# Reshaping an antibody interface against glutaredoxin

The target is glutaredoxin from Pseudomonadota: MTNVIMYKTPICPYCTKAKGLLQRKGITNITEIDISTSDALREEMLTRSGGRKTVPQIFIGSTHVGGCDDLYELDRQGGLDKLLEGLSSNALK

The starting antibody Fv, numbered sequentially along each of its VH and VL chains, is: VH: QITLKESGPTLVKPTQTLTLTCTVSGFSLTDYDVNWIRQPPGKALEWLGVIAIDGETYYNAAFMSRLTITKDNSKNQVVLTMNNMDPVDTATYYCARMINEGEGIGMDYWGQGTLVTVSS VL: DIQMTQSPSSLSASVGDRVTITCKASQDVSLYVAWYQQKPGKAPKLLIYDADTRLTGVPDRFSGSGYGTDFTFTISSLQPEDIATYFCQQLFSPSFTFGQGTKLEIK

In silico complex, binder last:
């Protein structure tokens, strides 16, 4: 639950939408990284996402989920709940 | 169909407060952010601010001391209030919704605009 | 604020010509540039978002490209109905600044 990271910009409708889904799943501690504040943060997102240029980019533990559409698709398939359960088990360590 | 329509006064005196209402149809304000933009005659477009689906607002820093954006989701209305109007504020004022396609950002539907003249 | 500088300010071309308009950002805006068409007396109309993505329903003669600070908008074969002023806009960081516009005329 404590290691959910979302790269974003200040005004980002799909970041808001992705955050909403995570919050409905009970995730209240999302680390939001605003890539507009430094080139280093933008390069960090590019590196961690394997070259993805758009926001949001969402990481749950060590897993790169992708963007908002990827998060919603993962949820539709039942994979988001499983991923969050695994994180909770491990993150308490 | 999707429409946005700006309404309010077309003539305002210096120092007065402008209030414009954007009435939307064909989509819900719970699903789309709405922006206000203006265009002085013959000049570039100026972004004024946005009200998000959750009611959070973000303003152009140049105007934020004079500018308030509110909305009523049940009435399909977004309201711009701009205090202390000056002749340089003469412009066509638009409301526009933020795209909800392909995780993009841009303003896909605009109102027709309303010209507001600030003159004594 | 991030400045968006369009070139050229005006352009005259013939039907069938390839038209290119550029926009330079004063700092890196990633891919967050949109392109709009505005006809006299009308609201702007979105054509391209995220630098290179055509809005659904926009003819494929319109295209965009770029990343960082240098962005290009292209009309591959100019049509008479393409007479308009074209604007770029950055949507990376507030304020969401527009370019000054490029007025396109038919010879």
């Amino acid at each position: 639950m404590t290691n959910v990271i979302m790269y974003k910009t200040p005004i980002c409708p799909y970041c808001t939408k992705a955050k909403g889904l995570l919050q409905r799943k009970g995730i209240t501690n999302i680390t939001e990284i605003d890539i507009s504040t430094s080139d280093a943060l933008r390069e960090e997102m590019l590196t961690r996402s394997g070259g993805r240029k758009t926001v949001p980019q969402i990481f749950i533990g060590s897993t790169h989920v992708g963007g908002c559409d990827d998060l919603y698709e993962l949820d539709r398939q039942g994979g988001l709940d499983k991923l969050l359960e695994g994180l909770s088990s491990n993150a308490l360590k | 169909q999707i429409t946005l329509k700006e309404s309010g006064p077309t003539l305002v005196k210096p120092t007065q407060t402008l209030t414009l209402t954007c009435t939307v149809s064909g989509f819900s304000l719970t699903d789309y952010d709405v922006n206000w933009i203006r265009q002085p005659p013959g000049k570039a477009l100026e972004w004024l601010g946005v009200i998000a689906i959750d009611g959070e607002t973000y303003y152009n820093a140049a105007f934020m001391s004079r500018l308030t954006i509110t909305k009523d989701n049940s009435k399909n209305q977004v309201v711009l209030t701009m205090n202390n109007m000056d002749p340089v504020d003469t412009a066509t004022y638009y409301c526009a919704r933020m795209i909800n396609e392909g995780e993009g950002i841009g303003m896909d539907y605009w109102g027709q605009g309303t010209l507001v003249t600030v003159s004594s | 604020d991030i400045q968006m500088t369009q070139s050229p300010s005006s352009l005259s071309a013939s039907v069938g010509d390839r038209v290119t308009i550029t926009c330079k950002a004063s700092q890196d805006v990633s891919l967050y540039v949109a392109w709009y068409q505005q006809k006299p007396g009308k609201a702007p109309k979105l054509l391209i978002y995220d630098a290179d993505t055509r809005l659904t329903g926009v003819p494929d003669r319109f295209s965009g490209s770029g990343y960082g600070t240098d962005f290009t908008f292209t009309i591959s074969s100019l049509q008479p109905e393409d007479i308009a002023t074209y604007f770029c806009q950055q949507l990376f960081s507030p304020s969401f600044t527009f370019g000054q516009g490029t007025k396109l005329e038919i010879k």

All structures and outcomes here are computed predictions, and none has been checked by experiment.

## 1. What do VL L31N and Y32T do together?

In CDR-L1, VL Leu31 rests against the target's Lys53 and Thr54, while VL Tyr32 hydrogen-bonds to the backbone of target Val55. The calculation disfavors the double mutant, so the starting design remains the running best. No reliable pose emerges. The small polar side chains may fail to cover this target loop, though neither substitution can be blamed alone.

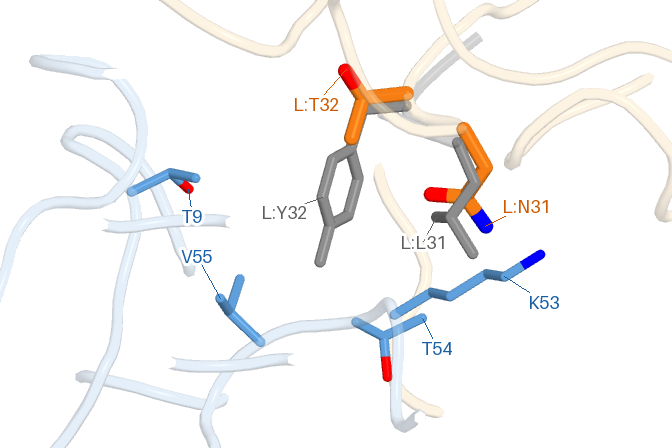
VL L31N and Y32T near target Thr9, Lys53, Thr54 and Val55, with old side chains gray, new ones orange and target residues blue. Here and below, any dashes link polar atoms that lie close in one sampled model; the discussion ignores those that don't recur across predictions.

## 2. How does VH E101L fare with VL L31Y?

VH Glu101, in CDR-H3, makes a backbone hydrogen bond to target Tyr14, and VL Leu31 lies against target Lys53 and Thr54. With both replaced, the modelled interface deteriorates. The binder cannot be placed with confidence, so no contacts explain the result.

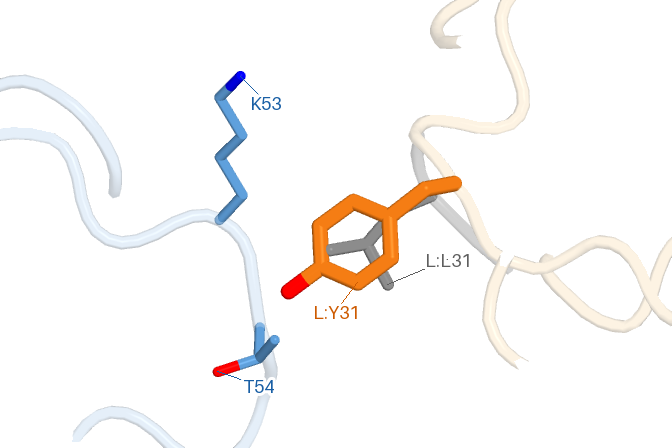
VL L31Y beside target Lys53 and Thr54.

## 3. What follows from VH I105V?

VH Ile105, in CDR-H3, only grazes target Ile11 and Pro13. Trimming it to valine is disfavored by the calculation. The mutant has no dependable pose, but isoleucine's extra carbon may fill space or support the loop in a way its light contact understates.

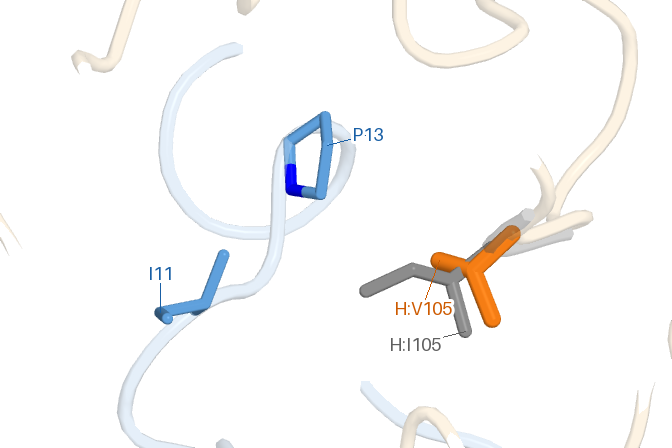
VH I105V next to target Ile11 and Pro13.

## 4. What happens with an aromatic ring, VH E103F?

VH Glu103, in CDR-H3, touches target Tyr14, Cys68 and Asp69 and hydrogen-bonds to the backbone of the latter two, despite sitting near Asp69's negative charge. The modelled interface fares about the same, and the running best keeps glutamate.

Phe103 touches only target Asp69. Elsewhere, VH Ile105 gains contact with target Ile11, VL Pro94 loses it, and VH Asn100 gives up its side-chain hydrogen bond to target Tyr14. Relief from charge repulsion may roughly offset the lost hydrogen bonds.

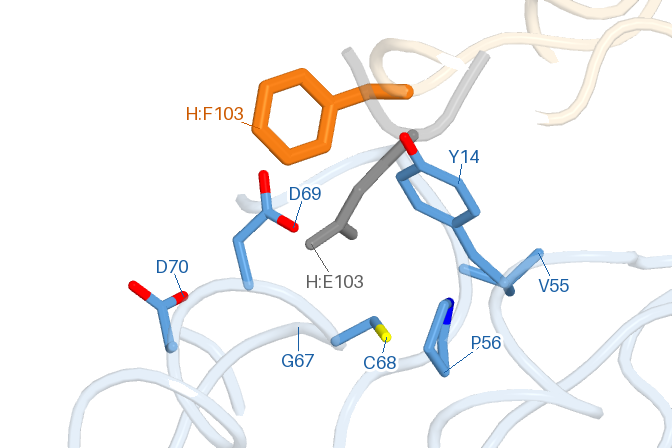
VH E103F among target Tyr14, Cys68, Asp69 and their neighbors.

## 5. What about tyrosines, VH E101Y and VL P94Y?

VH Glu101 bonds through its backbone to target Tyr14, and VL Pro94, in CDR-L3, sits against the target's loop residues Pro10 and Ile11. This mutant is disfavored relative to the running best. It yields no trustworthy pose. Crowding by either ring is plausible, but their effects cannot be separated.

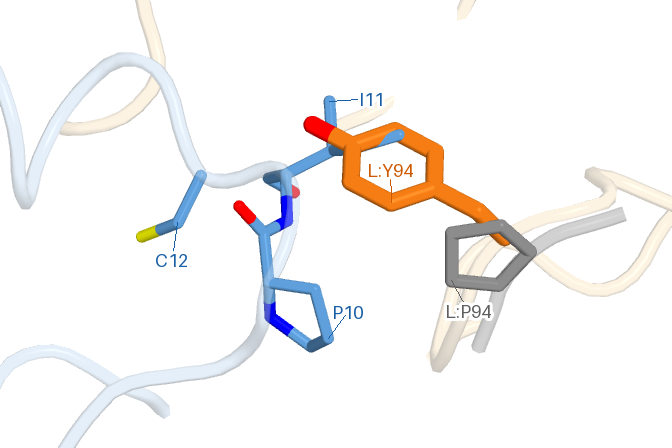
VL P94Y laid onto the earlier design's pose, with target Pro10, Ile11 and Cys12.

## 6. How does CDR-H3 respond to VH E101G and E103D?

Both glutamates meet target Tyr14, and VH Glu103 also reaches the backbone of target Cys68 and Asp69. The modelled interface deteriorates when they are shortened, and the binder's position becomes uncertain. Aspartate might fall short of that backbone while keeping the repulsive charge, or glycine might loosen the loop.

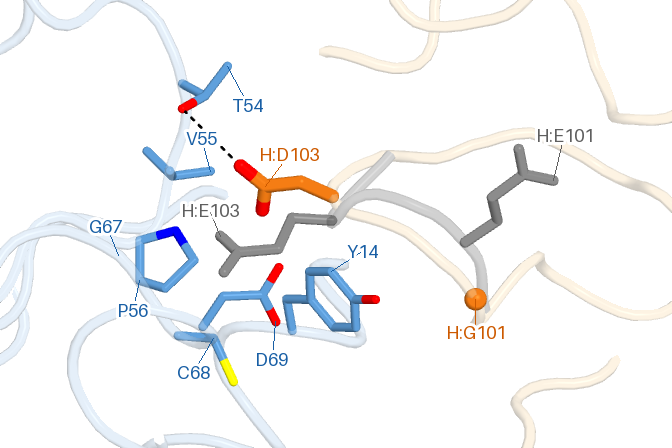
VH E101G and E103D with target residues including Tyr14, Cys68 and Asp69.

## 7. Does branching matter in VL L31I?

VL Leu31 contacts target Lys53 and Thr54, and isoleucine offers the same atoms branched closer to the backbone. The calculation is essentially indifferent, so leucine stays. Ile31 merely brushes target Thr54, while target Ile11 gains contact with VH Ile105 and loses it with VL Pro94. Close packing at position 31 therefore seems dispensable.

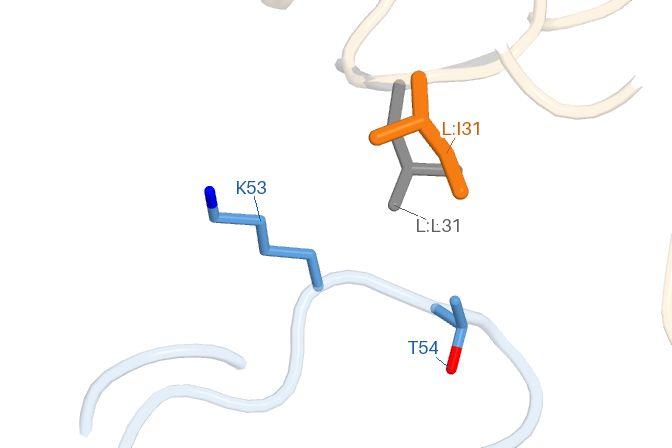
VL L31I alongside target Lys53 and Thr54.

## 8. What does a charge do in VL F92D?

VL Phe92, in CDR-L3, lays its ring against target Thr9 and the helical residues Ile35 and Ser36. Aspartate is disfavored by the calculation. No convincing pose is found, possibly because a short carboxylate covers less of this patch and is costly to remove from water.

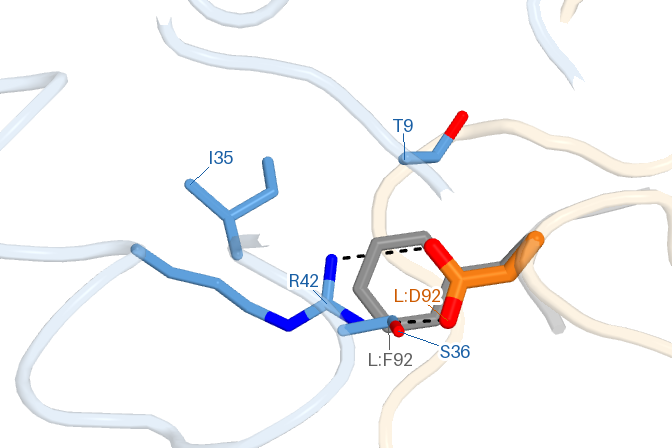
VL F92D near target Thr9, Ile35, Ser36 and Arg42.

## 9. What comes of changing rings with VL Y32W and F92H?

VL Tyr32 bonds to the backbone of target Val55, and VL Phe92 covers target Thr9, Ile35 and Ser36. Here the modelled interface deteriorates, leaving no reliable contacts to inspect. Tryptophan's bulk, histidine's polarity or both could be responsible.

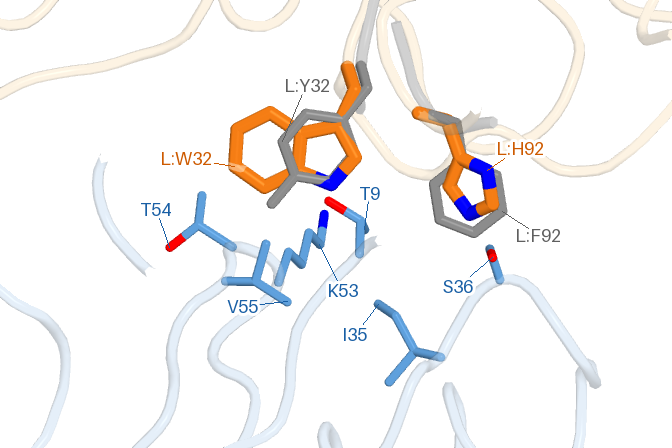
VL Y32W and F92H laid onto the earlier design's pose, with target residues including Thr9, Ile35 and Val55.

## 10. What is the effect of VH N100M?

VH Asn100, in CDR-H3, lies against Tyr14 on a target helix and hydrogen-bonds to it through both backbone and side chain. The modelled interface improves greatly, and this mutant becomes the running best.

Met100 keeps the backbone bond and the packing but loses the side-chain bond. A likely explanation is that flexible, sulfur-containing methionine suits an aromatic ring better than an amide does. An interface hydrogen bond can be worth little when its partners must first give up bonds to water.

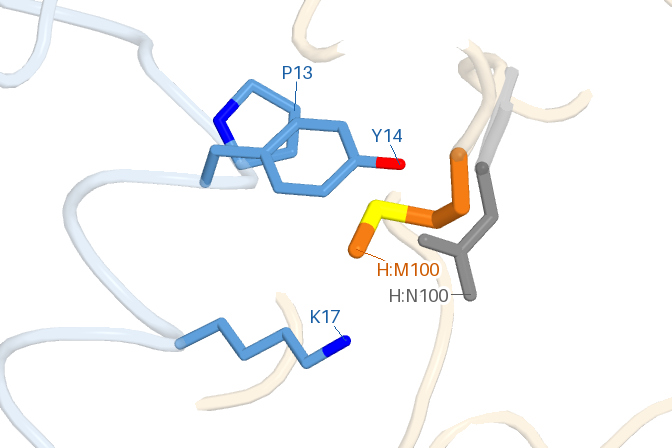
VH N100M beside target Pro13, Tyr14 and Lys17.

## 11. How does VH M98L compare?

VH Met98, also in CDR-H3, presses against target Pro13. The calculation disfavors leucine compared with the new running best. Leu98 only skims target Ile11 and Pro13, and framework residue VH Trp47 loses its contact with Ile11. Both side chains are hydrophobic, so methionine's unbranched reach is probably what matters.

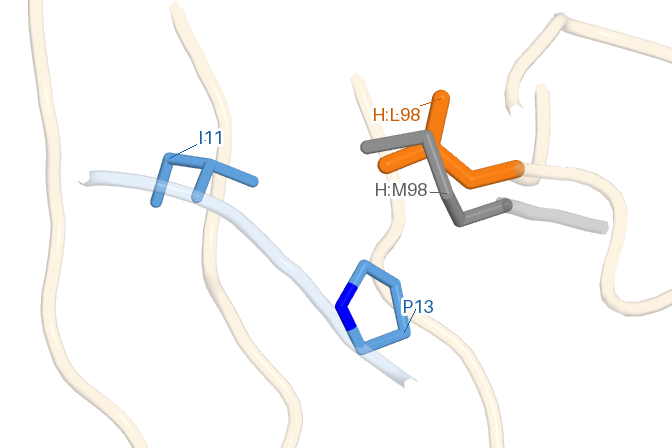
VH M98L with target Ile11 and Pro13.

## 12. What does VH G104P change?

VH Gly104, in CDR-H3, makes only glancing contact with target Tyr14. With proline there, the modelled interface deteriorates sharply, and no credible pose remains. Glycine can adopt backbone angles that proline cannot, so the loop may need that freedom or simply lack room for a ring.

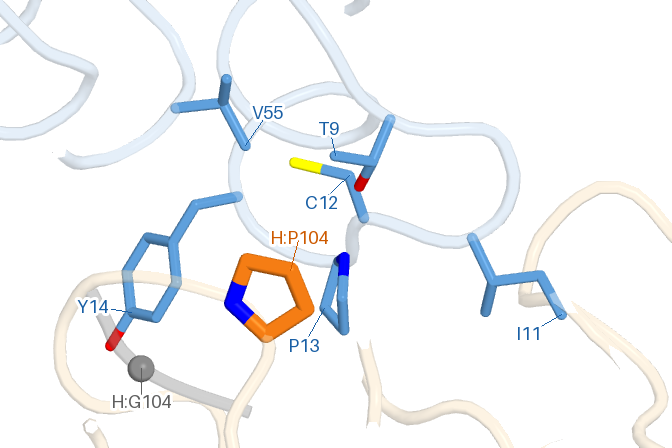
VH G104P laid onto the earlier design's pose, with target residues including Ile11, Pro13, Tyr14 and Val55.

## 13. What does VH E101I do on its own?

VH Glu101 meets target Tyr14 through a backbone hydrogen bond. The substitution is disfavored by the calculation. Ile101 loses that bond and scarcely reaches Tyr14, although VH Met100 gains contact with target Pro13.

Glutamate may help the loop present its backbone to the target. That would fit the leucine, tyrosine and glycine mutants too, though each carried another substitution.

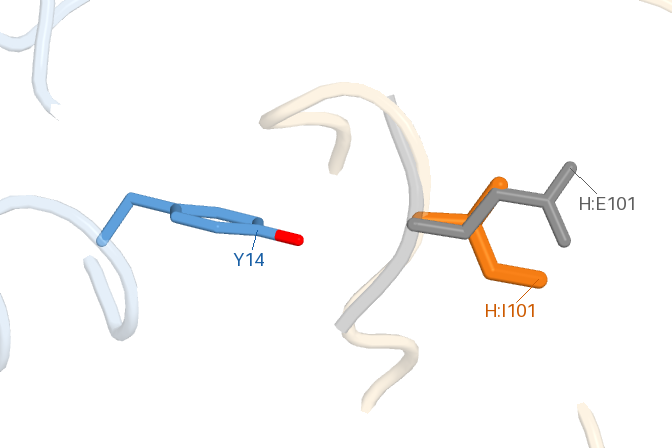
VH E101I next to target Tyr14.

## 14. How do VH Y58F and VL F96L fare as a pair?

VH Tyr58 in CDR-H2 and VL Phe96 in CDR-L3 both touch target Ile11, and in the running best Tyr58 also hydrogen-bonds to the backbone of target Pro10. The calculation favors the pair, and both are carried forward with VH Met100.

Both new side chains still touch Ile11, the hydrogen bond disappears, and VH Ile105 joins the packing. The hydrophobic cluster may close more snugly around Ile11, but neither substitution can be credited alone.

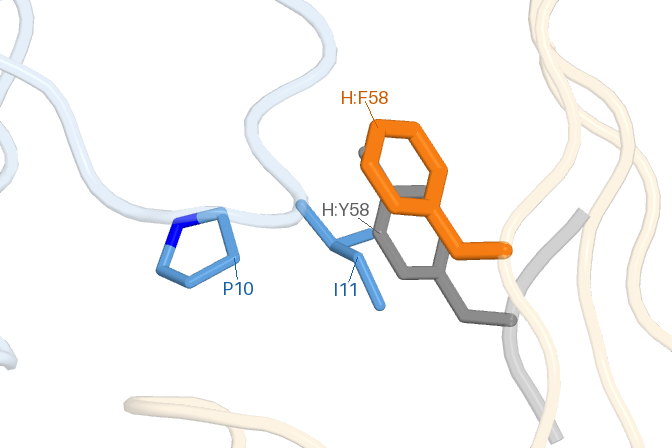
VH Y58F near target Pro10 and Ile11.

## 15. What happens with VL P94S?

VL Pro94 rests on target Pro10 and Ile11. With serine, the modelled interface improves, and the substitution enters the running best. Ser94 retains only the Pro10 contact, so contacts do not explain the gain. Perhaps a small, less constrained residue lets CDR-L3 settle, whereas the tyrosine in the earlier double mutant adds bulk.

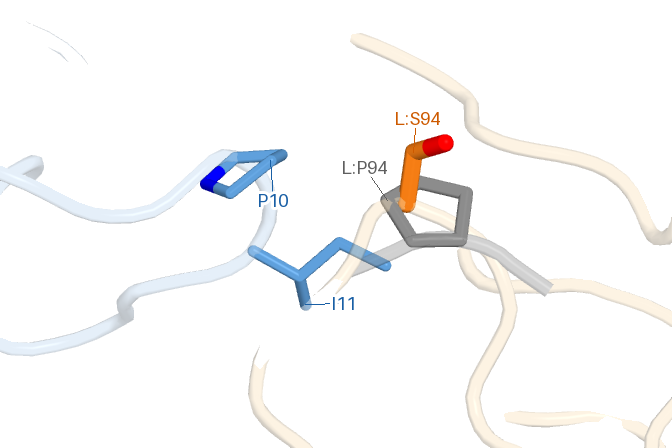
VL P94S alongside target Pro10 and Ile11.

## 16. Does a hydroxyl matter in VL F92Y?

VL Phe92 spans target Thr9, Ile35 and Ser36. Tyrosine is neither favored nor disfavored, and the running best retains phenylalanine. Tyr92 keeps those contacts and adds a hydrogen bond to the backbone of Ile35, which may only repay the cost of taking the hydroxyl out of water.

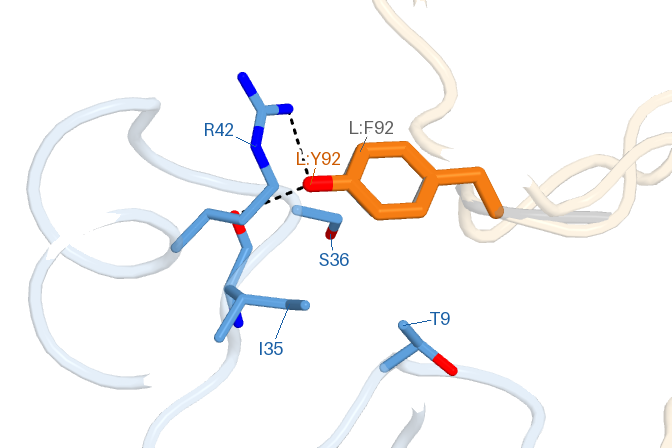
VL F92Y with target Thr9, Ile35, Ser36 and Arg42.

## 17. What does VL Y32W do by itself?

VL Tyr32 hydrogen-bonds to the backbone of target Val55. The modelled interface deteriorates with tryptophan. Trp32 touches target Thr9, Ile35, Thr54 and Val55, but the hydrogen bond is gone and VL Leu31 loses contact with Thr54. Broader contact apparently cannot replace a well-placed polar group, consistent with both earlier mutants that remove this tyrosine.

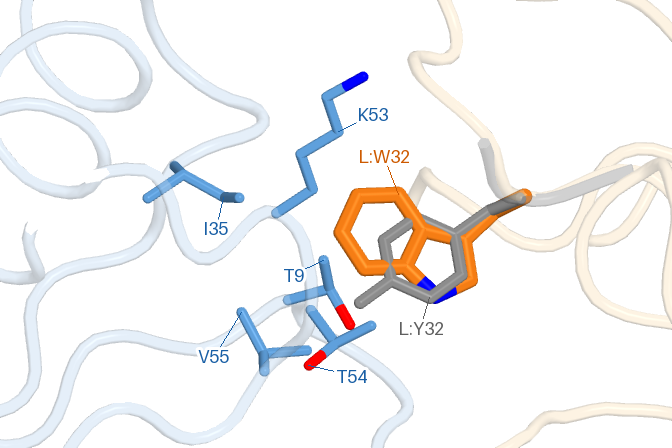
VL Y32W among target Thr9, Ile35, Lys53, Thr54 and Val55.

## 18. How does VL L96I compare?

VL Leu96 belongs to the cluster around target Ile11. The calculation shows no real preference between the isomers, so leucine remains. Ile96 touches the same residue, suggesting that this position accepts either branching pattern.

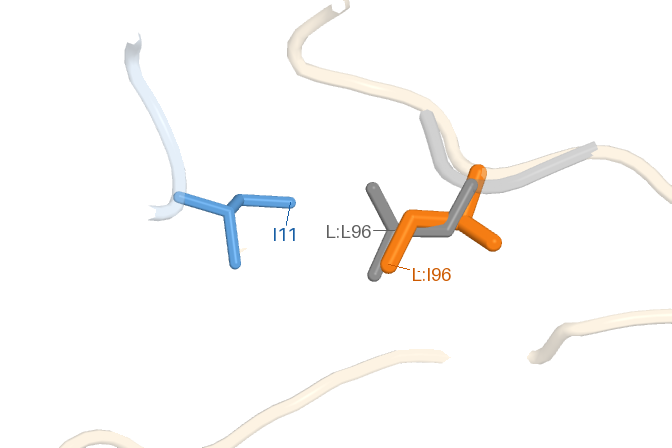
VL L96I beside target Ile11.

## What does this glutaredoxin want from a binder?

The overall best design carries VH Y58F and N100M with VL P94S and F96L, and the calculation strongly favors it over the start.

Its sequence is: VH: QITLKESGPTLVKPTQTLTLTCTVSGFSLTDYDVNWIRQPPGKALEWLGVIAIDGETFYNAAFMSRLTITKDNSKNQVVLTMNNMDPVDTATYYCARMIMEGEGIGMDYWGQGTLVTVSS VL: DIQMTQSPSSLSASVGDRVTITCKASQDVSLYVAWYQQKPGKAPKLLIYDADTRLTGVPDRFSGSGYGTDFTFTISSLQPEDIATYFCQQLFSSSLTFGQGTKLEIK

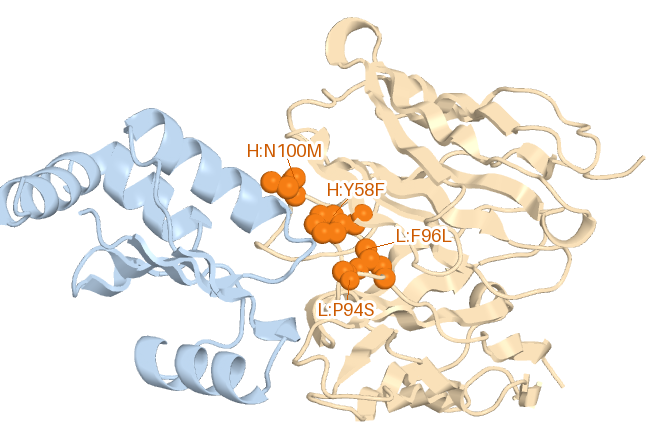
The whole final complex, with the target pale blue, the binder pale orange and side chains that differ from the start as orange spheres.

The predictions favor a hydrophobic enclosure for target Ile11, built from VH Trp47, Val50, Phe58 and Ile105 plus leucine or isoleucine at VL 96. Beside it, they prefer long, flexible methionines: VH Met98 against target Pro13 and, with the largest predicted gain, VH Met100 against target Tyr14. CDR-L3 does best with serine at VL 94 near target Pro10, and with phenylalanine or tyrosine at VL 92 over target Thr9, Ile35 and Ser36.

Among polar contacts, the predictions favor keeping VL Tyr32 bonded to the backbone of target Val55, and the backbone of VH Glu101 bonded to target Tyr14. There is more latitude at VH 103, where glutamate and phenylalanine fare alike, and at VL 31, which takes leucine or isoleucine.

Above all, the predictions argue against proline in place of VH Gly104. They also disfavor valine at VH 105, leucine at VH 98, isoleucine at VH 101, aspartate at VL 92 and tryptophan at VL 32. On this modelled surface, fit and loop shape appear to matter more than simply adding contacts or hydrogen bonds.